# Antibody variants against cold shock-like protein CspA

Target, CspA from Pseudomonadota: MPTGTVKWFNDAKGFGFIQPDGGGPDAFAHFSAIEGEGFKSLKEGARVSFELNNGAKGLMATHILAERSAALPAQAAQDSPGPVT

Starting Fv, with heavy (HC) and light (LC) chains each numbered sequentially: VH: EVQLQESGPSLVKPSQTLSLTCSVTGDSITRLDRSWIRKFPGNKLEYMGYIDTSGSTYYHPSLKSRISITRDTSKNQYYLQLNSVTTEDTATYYCARGKGAYWGQGTSVTVSS VL: DIVLTQSPATLSVTPGDSVSLSCRASQSVQFILHWYQQKSHESPRLLIKYADIRESGIPSRFSGSGSGTDFTLSINSVETEDFGMYFCQQLWTLPFTFGGGTKLEIK

All structures and outcomes described here were computed, and no affinity was measured.

## 1. HC G98S

HC G98S, in CDR-H3, left predicted affinity about the same. The glycine had only grazed the target's Glu35, whereas the serine's backbone hydrogen-bonded to Glu37. The pose shifted, and HC Asp33 traded some Glu35 contacts for ones with Gly36 and Glu37. The starting design remained the incumbent.

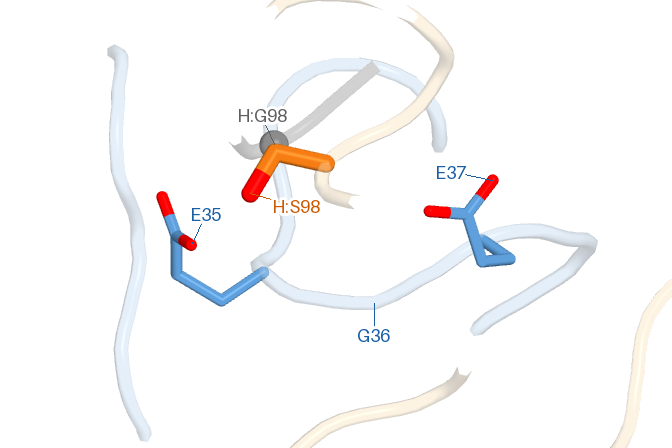
HC G98S beside target Glu35, Gly36 and Glu37, with the old side chain gray, the new one orange and target residues blue. Each close-up shows one of several predicted models, with close polar atoms joined by dashes; the description keeps to bonds found in a majority of the models.

## 2. HC Y50N and T53I

Together, HC Y50N and T53I in CDR-H2 made little difference to predicted binding. HC Asn50 lost the tyrosine's contact with target Lys40. HC Ile53 stayed against Gly36 but, lacking a hydroxyl, gave up the hydrogen bond to the Glu37 backbone. Both contacts seemed dispensable, and the incumbent stayed.

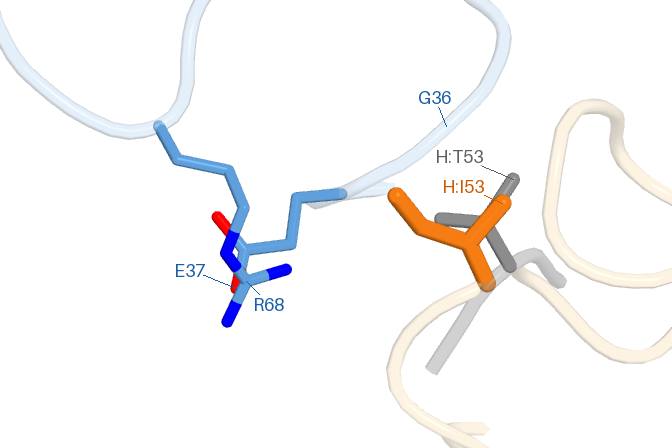
HC T53I with target Gly36, Glu37 and Arg68.

## 3. LC T93S

With LC T93S in CDR-L3, predicted affinity held steady. The threonine had hydrogen-bonded to the backbone of Thr85, the target's last residue, while the serine merely brushed target Phe31. That bond probably contributed little. The mutation was not kept.

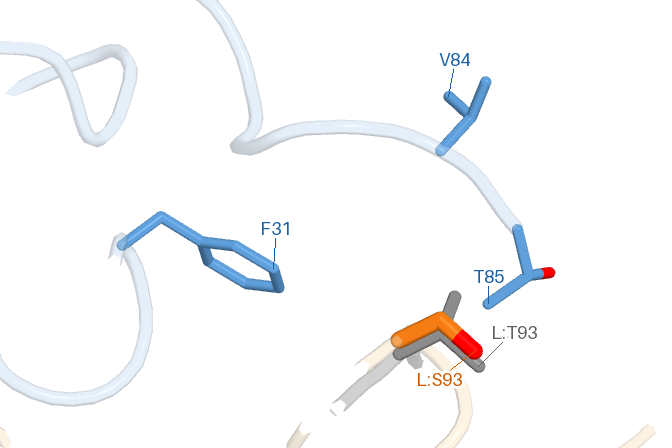
LC T93S with target Phe31, Val84 and Thr85.

## 4. LC W92Q

LC W92Q, also in CDR-L3, was predicted to leave binding essentially unchanged. The tryptophan had rested against target Phe15 and His30, with a backbone hydrogen bond to His30. Glutamine lost the aromatic packing but hydrogen-bonded to His30, which may have compensated. The incumbent stood.

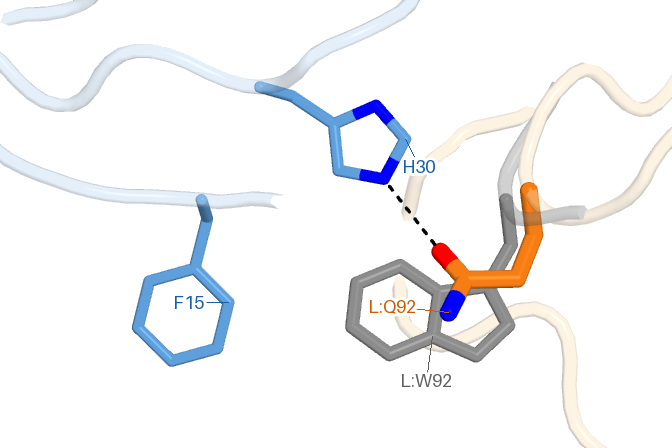
LC W92Q with target Phe15 and His30.

## 5. HC K99R

Predicted affinity decreased with HC K99R in CDR-H3. The lysine had hydrogen-bonded to the backbone of target Ile34, despite lying near the like-charged Lys40. The arginine variant could not be placed reliably, so its contacts were unknown. Positive charge alone was apparently insufficient, and the lysine was retained.

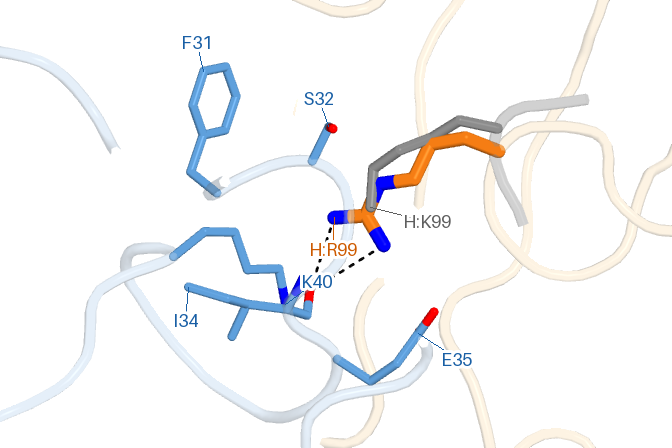
HC K99R with target Phe31, Ser32, Ile34, Glu35 and Lys40.

## 6. LC W92N

LC W92N had no appreciable effect on predicted binding. Like glutamine, asparagine replaced the tryptophan's packing against target Phe15 and His30 with a hydrogen bond to His30. Either amide thus seemed an adequate substitute for the ring, but neither displaced the incumbent.

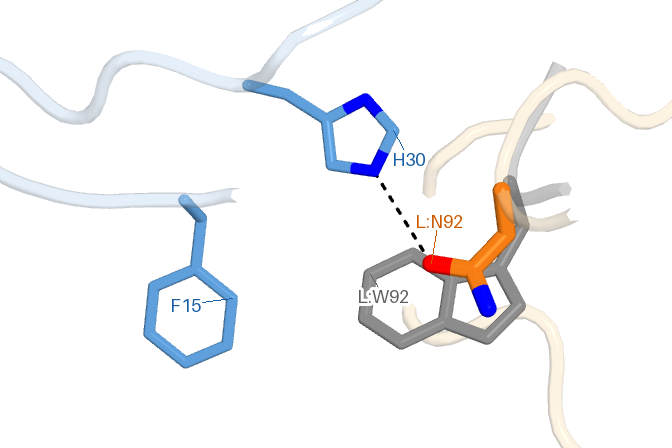
LC W92N with target Phe15 and His30.

## 7. LC F31Q

LC F31Q, in CDR-L1, was predicted to diminish binding. The phenylalanine had nestled against the target's Phe28, Lys57 and Met60, and the variant had no dependable binding mode. A polar amide was probably a poor match for this largely nonpolar patch, so the ring stayed.

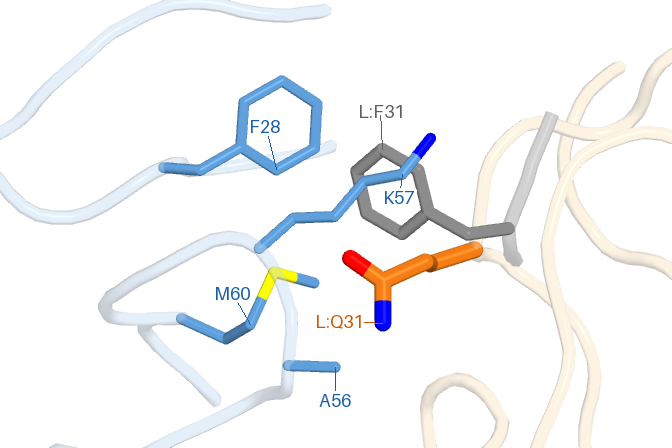
LC F31Q with target Phe28, Ala56, Lys57 and Met60.

## 8. LC A51M and F96Y

Combining LC A51M in CDR-L2 with F96Y in CDR-L3 decreased predicted affinity. LC Ala51 had made no consistent target contact, while LC Phe96 had lain against the target's helical Phe31 and Ser32. The variant's placement was uncertain. Either the longer methionine or the added hydroxyl could have been responsible, and both were discarded.

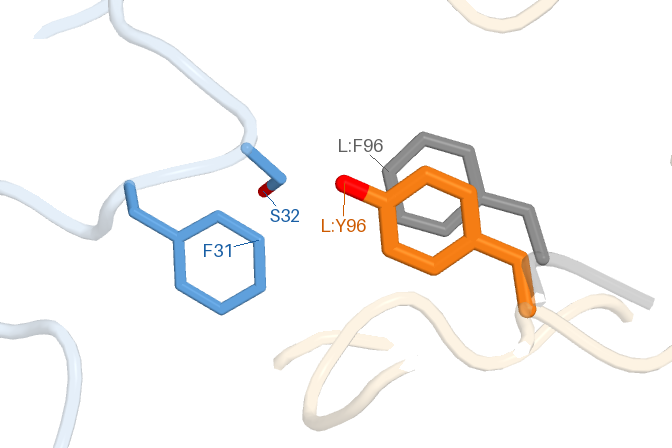
LC F96Y with target Phe31 and Ser32.

## 9. HC G98S and A101D

The CDR-H3 pair HC G98S and A101D was predicted to boost binding. HC Ser98 hydrogen-bonded to target Glu35, which the glycine had only skimmed, and HC Asp101 hydrogen-bonded to His63, where alanine had offered no stable contact. HC Lys99 gained a salt bridge to Glu35 and HC Asp33 a bond to the Gly36 backbone, although HC Thr53 lost its bond to Glu37.

Because G98S alone had been neutral, the gain probably required the aspartate, by itself or with the serine. This variant became the incumbent.

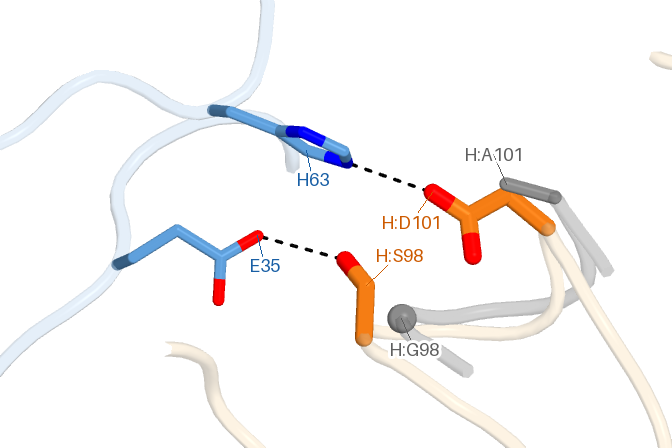
HC G98S and A101D with target Glu35 and His63.

## 10. LC I53V

Predicted affinity increased with LC I53V in CDR-L2. Isoleucine had pressed against target Asn53, Asn54, Gly55 and Met60, which the shorter valine reached only lightly. Relief of crowding was possible, but the contacts did not establish a cause. The valine joined the incumbent.

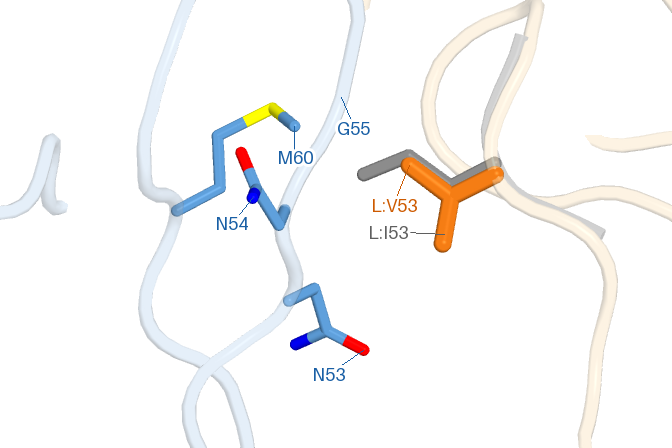
LC I53V with target Asn53, Asn54, Gly55 and Met60.

## 11. HC K99I

HC K99I sharply decreased predicted affinity. Isoleucine could supply neither the lysine's hydrogen bond to the target's Ile34 backbone nor its salt bridge to Glu35, and no reliable complex emerged. Taken with the arginine result, this suggested that the site needed both lysine's charge and its shape. The incumbent was unchanged.

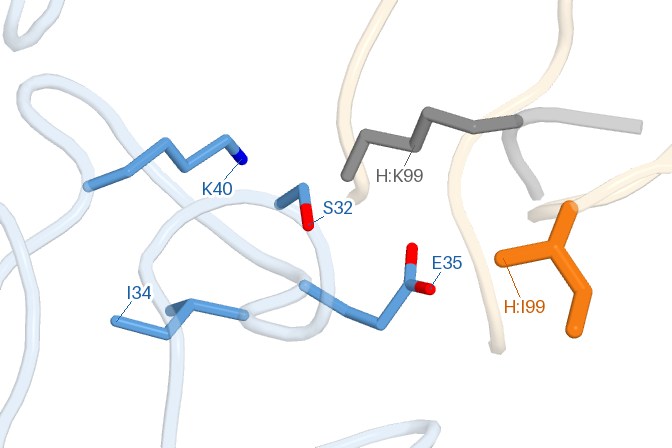
HC K99I, overlaid on the incumbent's pose, with target Ser32, Ile34, Glu35 and Lys40.

## 12. HC L32W

HC L32W, in CDR-H1, was predicted to diminish binding. Tryptophan touched target Glu35 and His63 as leucine had, but the salt bridge from HC Lys99 to Glu35 disappeared. The larger ring may have disturbed that pairing, outweighing new LC contacts with the target's C-terminal tail. Leucine was kept.

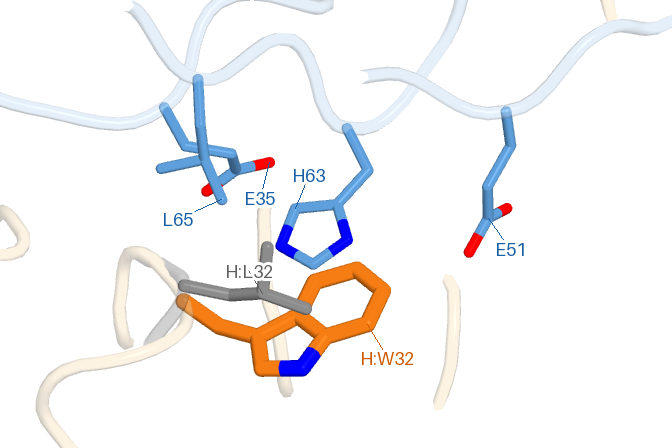
HC L32W with target Glu35, Glu51, His63 and Leu65.

## 13. HC D33H and LC T93R

Predicted affinity fell steeply with HC D33H in CDR-H1 plus LC T93R. HC His33 hydrogen-bonded to the target's Ile34 and Glu35 backbone but lost the aspartate's salt bridge to Lys40 and bond to Gly36. LC Arg93 bonded to the backbone of target Lys13 instead of contacting Thr85. CDR-H2 also lost packing against Gly36, Glu37 and Lys40.

Removing an acid beside target Lys40 was a plausible cause, though neither mutation was tested alone. Both were dropped.

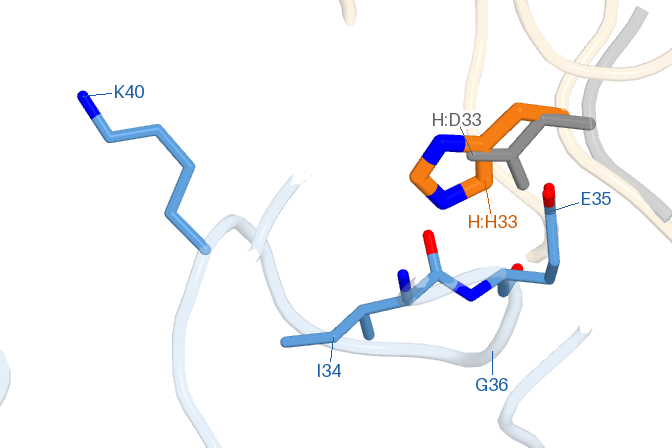
HC D33H with target Ile34, Glu35, Gly36 and Lys40.

## 14. LC L91Y

LC L91Y, in CDR-L3, was predicted to diminish binding greatly. Leucine had fitted against target Ser32 and hydrogen-bonded to it through its backbone. The tyrosine variant could not be positioned with confidence, perhaps because the site was sensitive to side-chain shape. The incumbent remained.

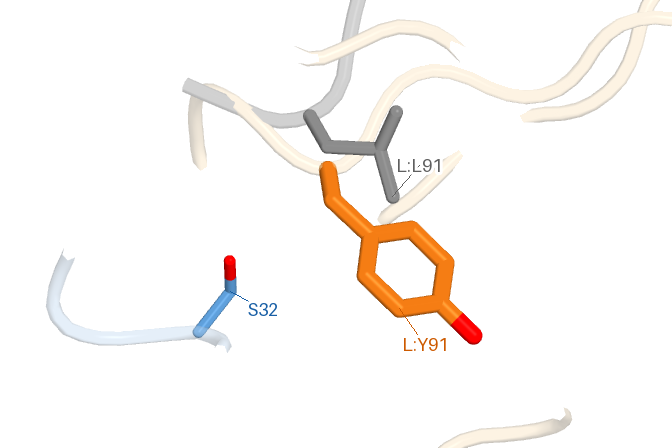
LC L91Y with target Ser32.

## 15. LC L91I

LC L91I also brought a large decrease in predicted affinity. Isoleucine preserved both the packing and the backbone hydrogen bond with target Ser32, so the contacts did not explain the loss. With an isomer faring so poorly, leucine's particular shape seemed to matter more than hydrophobicity alone, and it stayed.

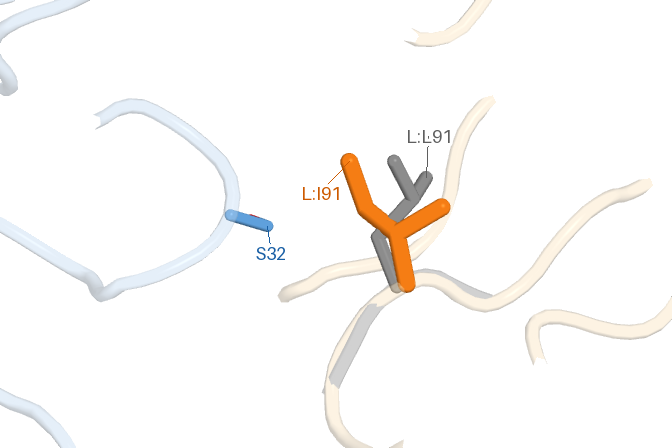
LC L91I with target Ser32.

## 16. HC S98D and LC L94R

HC S98D with LC L94R in CDR-L3 was predicted to diminish binding severely. HC Asp98 hydrogen-bonded to target His63, but put a negative charge beside Glu35, the serine's former partner. LC Arg94 kept the leucine's contact with target Phe31 and added a bond to Gln78.

HC Lys99 lost its links to Ile34 and Glu35, bonding to the Ser32 backbone instead, and LC Phe96 lost contact with Ser32. Repulsion may have disrupted this network, but the two mutations' effects could not be separated. Neither was carried forward.

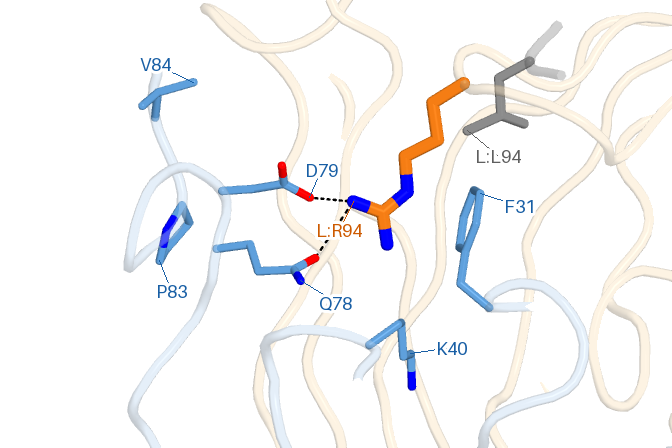
LC L94R with target Phe31, Lys40, Gln78, Asp79, Pro83 and Val84.

## 17. HC S54G

HC S54G, in CDR-H2, increased predicted affinity. Serine had sat against target Glu37, which glycine scarcely reached. Elsewhere, HC Lys64 gained a salt bridge to target Asp79, while LC Asp1 and Ile2 engaged Thr85. Glycine may have let the loop settle differently, although its link to those distant gains was unclear. This variant became the incumbent.

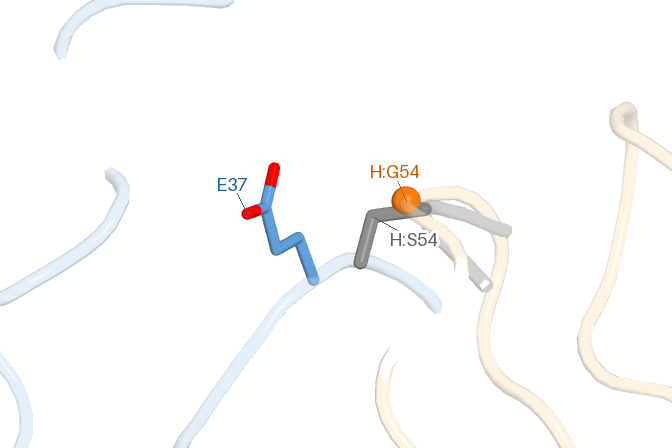
HC S54G with target Glu37.

## The final design and what CspA favors

The best design carried HC S54G, G98S and A101D with LC I53V. Its interface was modelled confidently, and its predicted affinity was far above that of the starting design.

Final sequence: VH: EVQLQESGPSLVKPSQTLSLTCSVTGDSITRLDRSWIRKFPGNKLEYMGYIDTGGSTYYHPSLKSRISITRDTSKNQYYLQLNSVTTEDTATYYCARSKGDYWGQGTSVTVSS VL: DIVLTQSPATLSVTPGDSVSLSCRASQSVQFILHWYQQKSHESPRLLIKYADVRESGIPSRFSGSGSGTDFTLSINSVETEDFGMYFCQQLWTLPFTFGGGTKLEIK

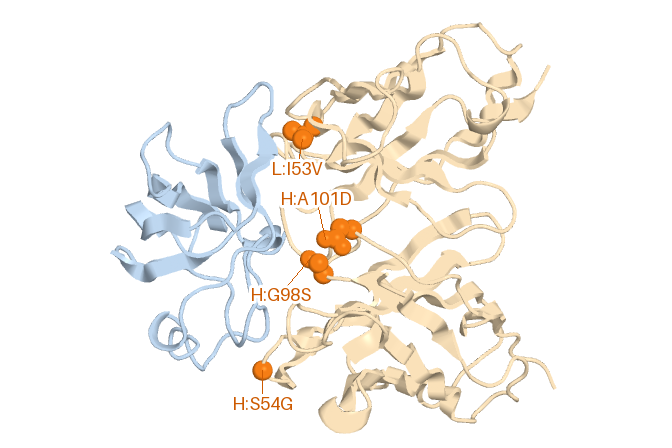
The final complex, with the target pale blue, the antibody pale orange and side chains changed from the start as orange spheres.

The predictions favored a polar network around target Glu35, Lys40 and His63. Lysine at HC 99 bridged Ile34 and Glu35, supported by serine at HC 98 and aspartate at HC 101. Aspartate at HC 33 paired with Lys40, though its importance was never isolated.

On the nonpolar side, they favored phenylalanine at LC 31 against target Phe28 and Met60, and specifically leucine at LC 91 against Ser32. Smaller residues did better at LC 53 and HC 54, while LC 92 accepted amides and LC 93 accepted serine.

The predictions argued against replacing HC Lys99 or LC Leu91 even conservatively, making LC 31 polar, or enlarging HC Leu32. On the weaker evidence of paired mutations, they also discouraged an acid at HC 98, histidine at HC 33, arginine at LC 93 or 94, and added bulk at LC 51 or 96.